Changing an antibody Fv against a bacterial DUF4031 domain-containing protein

The target, a DUF4031 domain-containing protein: MAVYVDSLEEWGWVLRGRVVRSCHLFCDSVDLSELHDLASRIGMRRSWFQTSRAAPHYDLTAARRAAAVQLGAIEVGRRDAVEIWRARRAAVAAVQDEQ

The starting Fv, numbered sequentially along each chain: VH: EVKLEESGGGLVQAGGSMKLSCVASGFTLSDYFMNWVRQSPEKGLEWVAEIQSEDFLGATHYAESVKGRFSISRDDSRSTVYLQMNNLRAEDTGIYYCTRAPSKNKMAMAYWGQGTSVTVSS VL: DIVLTQSPASLAVSPGQRATISCRPSESDEDKPVSGLNWFQQKPGQPPKLLIYALFKRASGVPARFTGSGSGTDFSLNIHPMEEDDIAMYFCQQREKTVNTFGGGTKLEIK

Backbone model:
């Protein structure tokens, strides 16, 4: 069970009047508790969580990305991020079919 | 050149269904966030639905006013985005625009079609 | 969901003067990165056209007389100098947690 960050890009986010680069914080697990725990420790509020069925994540600025890496988040590229989200979505579907 | 051409609008009875098409040219459809936005004199511009790029697994999101009734989809082989509208209401009347983001990994609504008119009669 | 309140609803400006259109989100968190506020122009019989995105960035082909700005929870579109070609409706728009919201619009006319 791992938590990941992808590359910083200009997604159109603004902070205090400046365009900022951001990345995604996400995990490979059906259970999101470890993701939420790491996010909390780097100062993210739970209400900032993007609850996408396909790609659940938090959006991080550079400072919070660096903090996530210090706490053990694994750096990945965008292609790897898509594959991790695909695999997780399949695992979610498999669990739902068992219930 | 980026072009978006909406079609499929017209007159429909309340409770009915209608499917709108947005034919895209000049770009690979699955690389971009795409949206439907509608406009009426009463409500102005109102966002309806989003389909995200394949980098985000084509995730879809809906305005609360249409959730459960409308479905956005795309067919990459036809370079077309669709909006399936079910259980239509008078308040769904308006001009429906298809939009595309300015570039990959962006979310703004940079390119707009000319729109297709939808009239829902009671 | 965020509500965007535009003001004024209608504005008449003489050519060469400054037009200022305001947009205020119902809620804002200064410590949270947000998707930038966007501005659209719509001339009669035409679709909306993106003018400004990410608060202050001009879209391709948009003249320098259009500028976007924001401070705290107040955002504005400035047009200076005003030209007759700028007669249009103007809308602000913001995306928050995958929800897109438009302001009610401002009609800009020649005084």
């Amino acid at each position: 069970m791992a938590v990941y960050v992808d590359s910083l890009e200009e997604w159109g986010w603004v902070l205090r009047g400046r365009v900022v680069r951001s990345c995604h914080l996400f995990c490979d697990s059906v259970d999101l508790s470890e993701l939420h725990d790491l996010a909390s420790r780097i100062g993210m509020r739970r209400s900032w969580f993007q609850t996408s069925r396909a790609a659940p994540h938090y959006d991080l600025t550079a400072a919070r990305r660096a903090a996530a890496v210090q706490l053990g988040a694994i750096e990945v590229g965008r292609r790897d991020a898509v594959e991790i989200w695909r695999a997780r979505r399949a695992a979610v579907a498999a669990v739902q079919d068992e219930q | 050149e980026v072009k978006l051409e909406e079609s499929g609008g017209g007159l429909v009875q309340a409770g009915g269904s209608m499917k709108l098409s947005c034919v895209a040219s000049g770009f690979t459809l699955s690389d971009y966030f795409m949206n439907w936005v509608r406009q009426s004199p009463e409500k102005g511009l109102e966002w309806v639905a989003e389909i995200q790029s394949e980098d985000f697994l084509g995730a879809t999101h809906y305005a609360e006013s249409v959730k459960g009734r409308f479905s956005i989809s795309r067919d990459d082989s036809r370079s077309t985005v669709y909006l399936q509208m079910n259980n239509l209401r008078a308040e769904d009347t308006g001009i429906y625009y298809c939009t595309r983001a300015p570039s990959k990994n962006k979310m703004a609504m940079a390119y707009w079609g000319q729109g297709t008119s939808v009239t829902v009669s009671s | 969901d965020i509500v965007l309140t535009q003001s004024p609803a209608s504005l008449a400006v003489s050519p060469g003067q400054r037009a200022t259109i305001s947009c205020r989100p119902s809620e804002s968190d200064e410590d949270k990165p947000v998707s930038g506020l966007n501005w659209f122009q719509q001339k009669p019989g035409q679709p909306p056209k993106l003018l400004i995105y990410a608060l202050f960035k001009r879209a391709s082909g948009v003249p320098a007389r259009f500028t976007g700005s924001g401070s705290g929870t107040d955002f504005s579109l400035n047009i200076h100098p005003m030209e007759e070609d700028d007669i249009a409706m103007y809308f602000c728009q913001q995306r928050e947690k995958t929800v897109n919201t438009f302001g009610g619009g401002t009609k800009l006319e020649i005084k």

Every structure and binding outcome here is a computed prediction, and none has been measured in an assay.

1. Light-chain K97N is worth a look, because it is predicted to improve binding over the starting design. In CDR-L3, asparagine keeps the lysine's hydrogen bond to the backbone of target S47, while heavy-chain F33 gains contact with target W11 and heavy-chain M107 with target W13. A shorter, neutral donor may let the antibody settle closer. This variant becomes the reference, the best design so far, on which the next change is made.

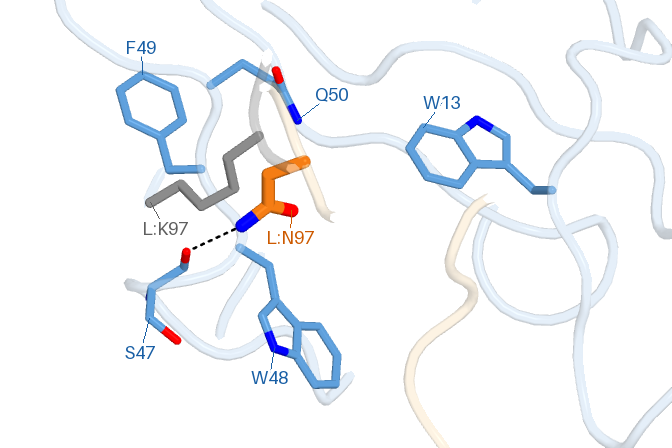
Light-chain K97N, with the old side chain in gray, the new one in orange, and target S47, W48, F49 and Q50 in blue. Throughout, dashed lines are the polar contacts of just the one model drawn; the description keeps to bonds found in a majority of the models.

2. One would expect the light-chain K32Y variant to bind about as tightly as the reference. The CDR-L1 lysine rests against target W48, and tyrosine touches both W48 and M44. The extra contact brings no clear gain, so K32 stays.

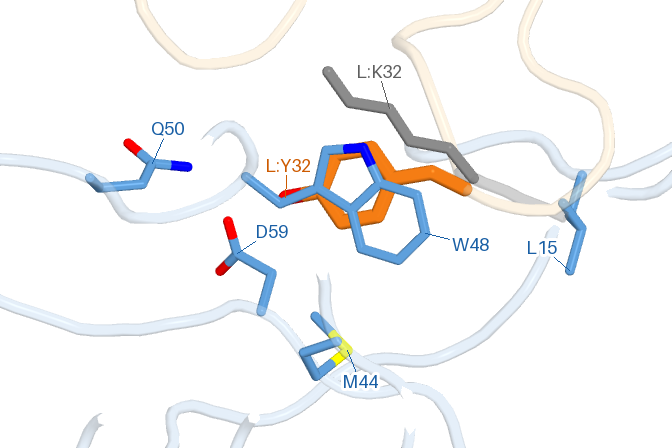
Light-chain K32Y near target M44 and W48.

3. It would seem from the prediction that heavy-chain M107F leaves affinity higher. This CDR-H3 methionine lies against W11 and W13 in a target loop, and phenylalanine keeps both while also covering G12 between them. A flat, rigid ring probably suits the tryptophans and the exposed glycine backbone better than a flexible chain. F107 joins N97 in the reference.

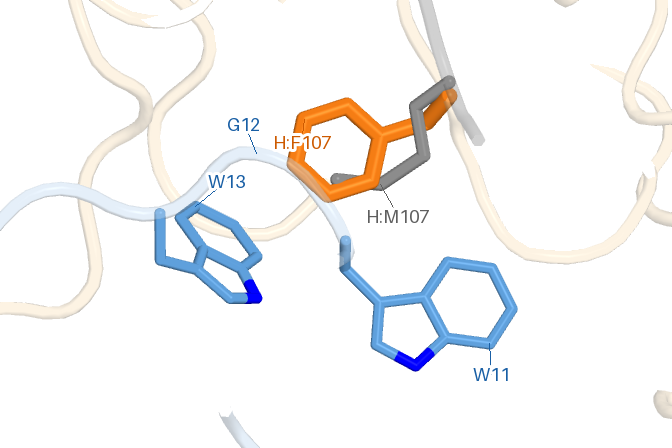
Heavy-chain M107F beside target W11, G12 and W13.

4. Heavy-chain F107Y merits a look, because it is predicted to impair binding. Tyrosine still meets target W11 and W13 but loses G12, and heavy-chain F56 slips away from target A55 and H57. The added hydroxyl may be hard to accommodate in this nonpolar spot. F107 is kept.

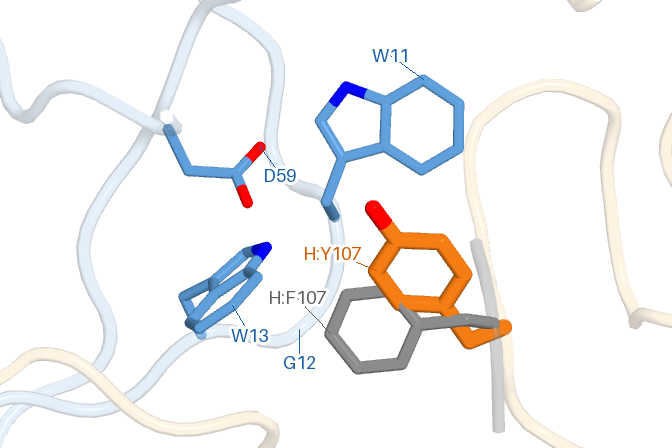
Heavy-chain F107Y with target W11, G12, W13 and D59.

5. One would expect heavy-chain L57V to bind more weakly than the reference. The CDR-H2 leucine spans target A54 and the helix face formed by V82, W85, R86 and R89. Valine makes a backbone hydrogen bond with R89 but gives up A54 and V82, which suggests that it is too short to fill the space. Leucine remains.

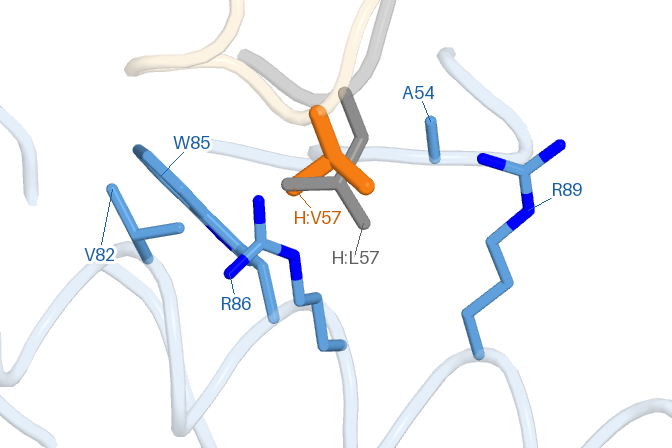
Heavy-chain L57V among target A54, V82, W85, R86 and R89.

6. In the model, heavy-chain F56A appears to leave affinity far lower. The CDR-H2 phenylalanine nestles among target W11, H24, A55, H57 and W85. With alanine, the complex cannot be placed reliably, so there are no new contacts to interpret. The ring is probably a central anchor, and it stays.

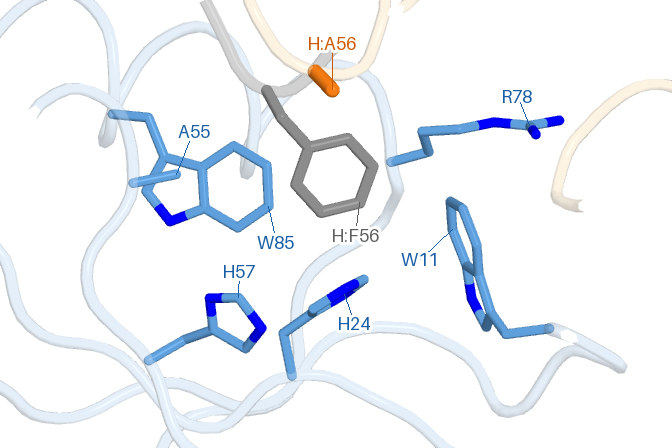
Heavy-chain F56A at the site lined by target W11, H24, A55, H57 and W85.

7. Light-chain S35Q deserves attention, because it is predicted to impair binding severely. The CDR-L1 serine only grazes target G12, W13 and V14. Glutamine presses on W13, while heavy-chain F33, F56 and F107 lose contact with target W11, A55 and G12, respectively. The longer side chain may wedge the partners apart, and the reference keeps serine.

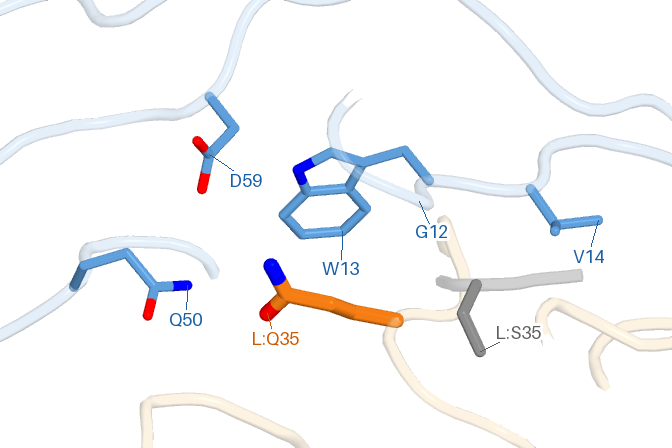
Light-chain S35Q next to target G12, W13 and V14.

8. The light-chain T98Y variant would be expected to bind more weakly than the reference. The CDR-L3 threonine touches target Q50, and tyrosine reaches S52 as well. However, light-chain N97 loses its hydrogen bond to target S47, and heavy-chain F56 loses target A55 and H57. The ring's bulk seems to cost more than it adds, so T98 stays.

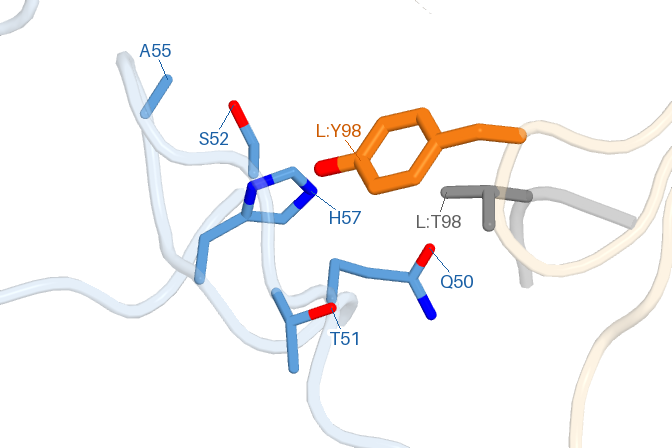
Light-chain T98Y by target Q50, T51 and S52.

9. It would seem that light-chain G36L leaves predicted affinity far lower. This CDR-L1 glycine forms a backbone-to-backbone hydrogen bond with target G12. Leucine trades that bond for a side-chain contact, and heavy-chain F107 loses its hold on the same target glycine. The main chains probably approach too closely to admit a bulky group. G36 is retained.

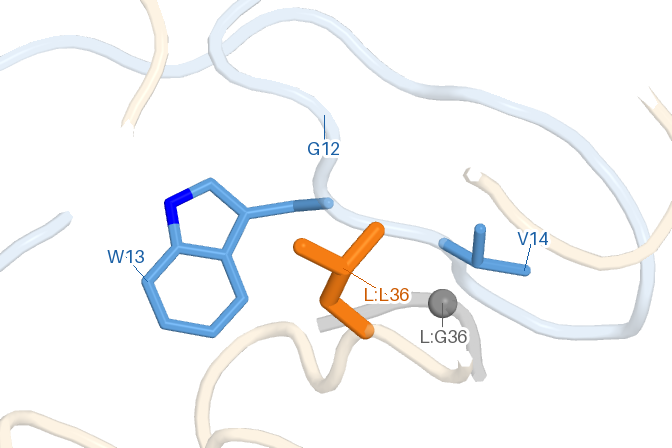
Light-chain G36L facing target G12, W13 and V14.

10. Light-chain P33M is worth a look, because it is predicted to improve binding greatly. The CDR-L1 proline merely brushes target W13, whereas methionine reaches in among W13, L15, V20, S22, D59 and T61. Its long, flexible, nonpolar side chain appears to fill a pocket that proline leaves empty, outweighing a lost salt bridge between light-chain K57 and target E10. M33 joins N97 and F107 in the reference.

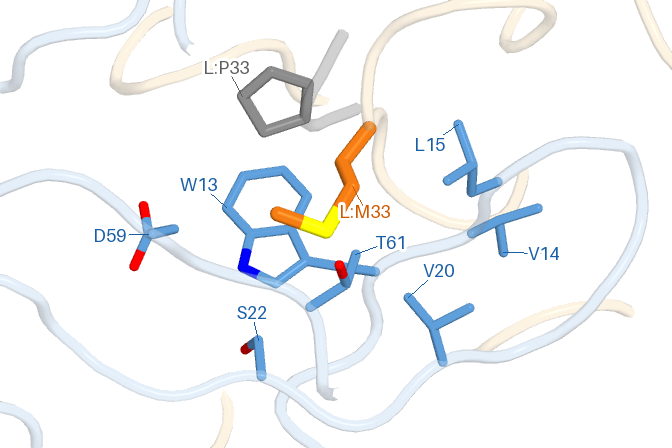
Light-chain P33M amid target W13, L15, V20, S22, D59 and T61.

11. One would expect light-chain R95I to bind more weakly than the reference. The CDR-L3 arginine lies against target W13, which isoleucine hardly reaches. Heavy-chain K106 gains polar bonds to the target, but heavy-chain F33 and F56 lose packing. A long, positive side chain may suit the electron-rich tryptophan better than a short, branched one, and R95 stays.

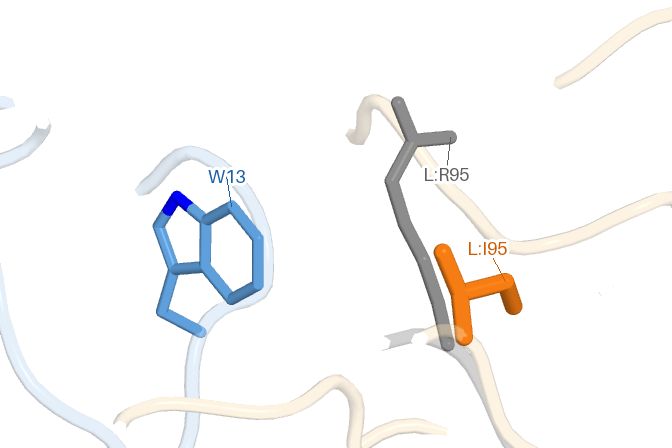
Light-chain R95I beside target W13.

12. Heavy-chain A59G seems to leave predicted affinity about where it was. Alanine and glycine alike only skim target S52 and A54, so this CDR-H2 methyl group probably contributes little. The reference is unchanged.

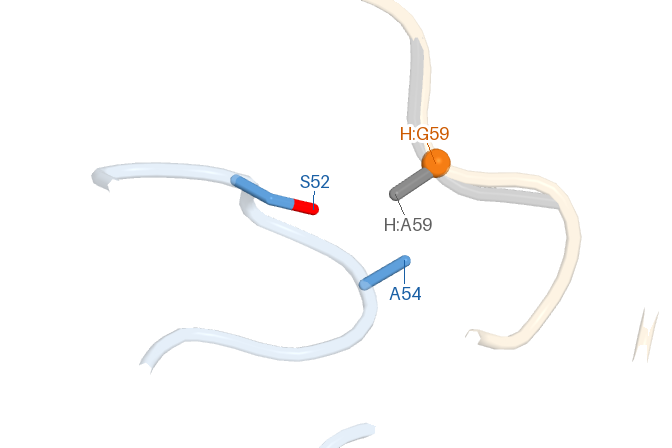
Heavy-chain A59G near target S52 and A54.

13. Light-chain L55F repays a look, because it is predicted to impair binding sharply. The CDR-L2 leucine sits against target V14, R18 and V19, of which phenylalanine keeps only V14. Heavy-chain contacts with target W11 and G12 also drop away. The larger ring may fit poorly and displace this whole target loop, so L55 is kept.

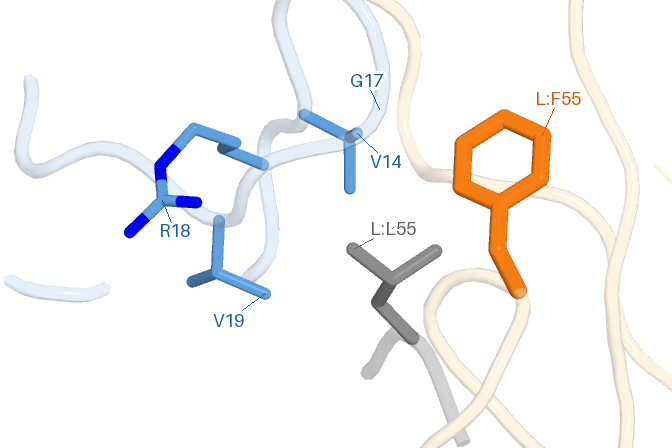
Light-chain L55F with target V14, G17, R18 and V19.

14. One would expect light-chain R95K to bind roughly as tightly as the reference. Lysine preserves the contact with target W13, and a salt bridge appears between heavy-chain E54 and target R86. Unlike isoleucine, lysine offers length and positive charge, which may be what this position needs. With no clear gain, arginine remains.

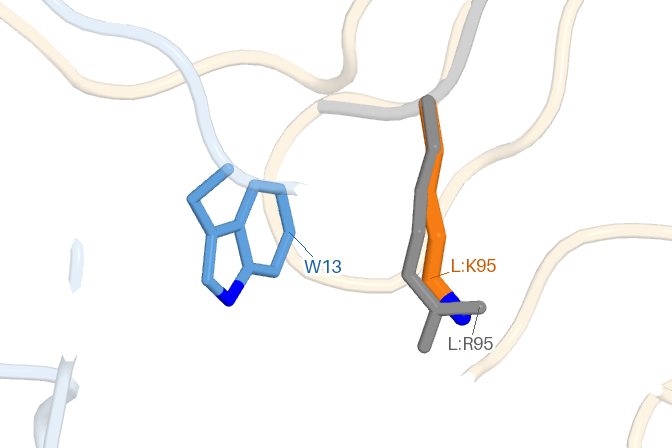
Light-chain R95K alongside target W13.

15. It would seem that heavy-chain D55Q leaves computed affinity lower. The CDR-H2 aspartate makes a backbone hydrogen bond with target R78. Glutamine also hydrogen-bonds to R78 and adds packing against it and W11, but light-chain L55 loses target R18 and V19. The local contacts do not explain the drop, though losing a negative charge near arginine may matter. D55 stays.

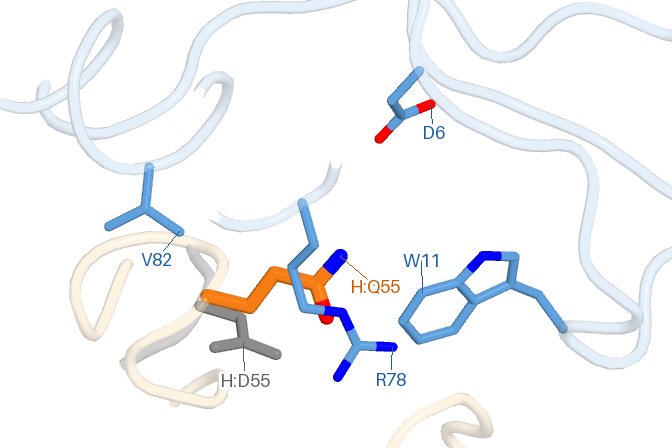
Heavy-chain D55Q near target W11, R78 and V82.

16. Light-chain R95Y is of interest, because it is predicted to weaken binding. Like isoleucine, tyrosine makes only slight contact with target W13, and heavy-chain F56 again loses target A55 and H57. Taken together, the variants here suggest that a flexible, positive side chain serves better than a neutral, bulky one. R95 is retained.

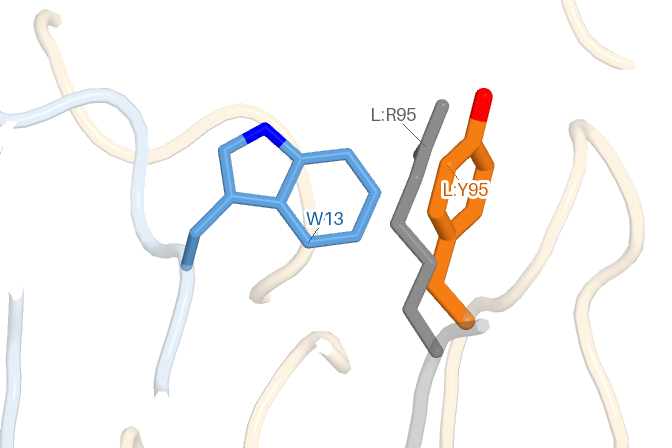
Light-chain R95Y next to target W13.

17. The light-chain S35T variant would be expected to bind about as well as the reference. Threonine touches target W13 more firmly than serine does, while heavy-chain K106 loses target W11 and heavy-chain F107 loses target G12. There seems to be room for an extra methyl group, though not for glutamine's length. Serine stays.

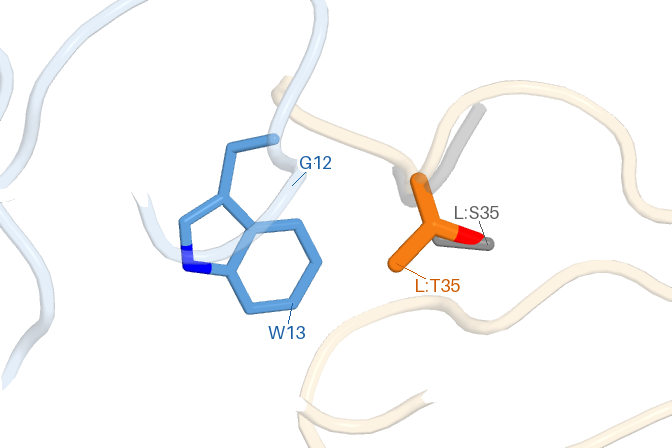
Light-chain S35T beside target G12 and W13.

18. Heavy-chain F56Y appears to leave predicted affinity far lower. Tyrosine keeps target W11, H24 and W85, and both touches and hydrogen-bonds to R78. It loses A55 and H57, however, and heavy-chain D55 loses its own bond to R78. Given the alanine result, the pocket seems to need a ring while leaving little room for a hydroxyl. F56 is kept.

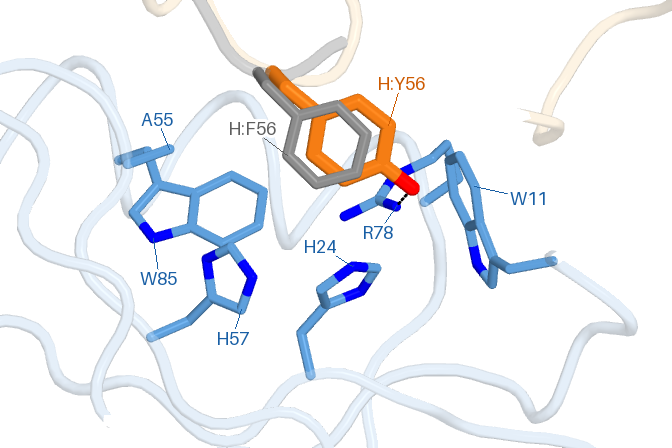
Heavy-chain F56Y among target W11, H24, A55, H57, R78 and W85.

The best design overall carries light-chain K97N, heavy-chain M107F and light-chain P33M. It is predicted to bind far better than the starting Fv, with a confidently modelled interface.

Its sequence: VH: EVKLEESGGGLVQAGGSMKLSCVASGFTLSDYFMNWVRQSPEKGLEWVAEIQSEDFLGATHYAESVKGRFSISRDDSRSTVYLQMNNLRAEDTGIYYCTRAPSKNKFAMAYWGQGTSVTVSS VL: DIVLTQSPASLAVSPGQRATISCRPSESDEDKMVSGLNWFQQKPGQPPKLLIYALFKRASGVPARFTGSGSGTDFSLNIHPMEEDDIAMYFCQQRENTVNTFGGGTKLEIK

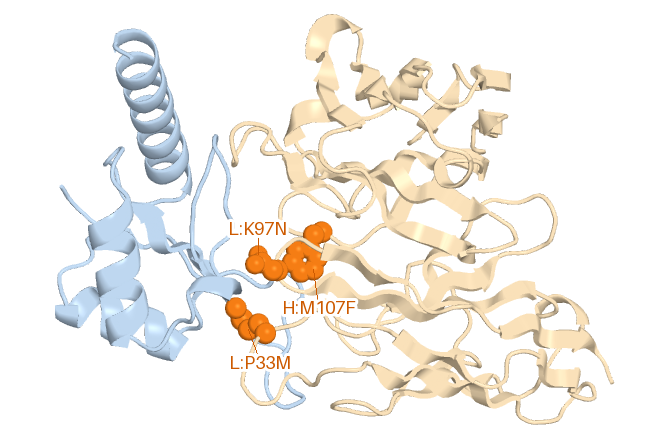
The final complex, with the target in pale blue, the antibody in pale orange and the changed side chains as orange spheres.

Against this target, the predictions favor closely fitted nonpolar side chains around the loop from W11 to V20 and against the helix bearing W85. On the heavy-chain side, they favor phenylalanine at 56, between target W11, H24 and W85, and at 107, over target W11, G12 and W13. Leucine at 57 covers the helix, and aspartate is preferred to glutamine at 55, beside target R78.

On the light-chain side, the largest predicted gain comes from methionine at 33, reaching into the pocket around target W13, L15 and V20. Position 35 should stay small and 36 should stay glycine, where the two backbones meet. The predictions also favor leucine at 55, arginine or lysine at 95 against target W13, and asparagine at 97 for hydrogen bonds to the backbone of target S47 and F49.

They argue against shrinking heavy-chain 56 or 57, adding a hydroxyl to heavy-chain F56 or F107, and putting bulky groups at light-chain 35, 36, 55 or 98. A new contact appears to help only when the surrounding ones largely stay in place.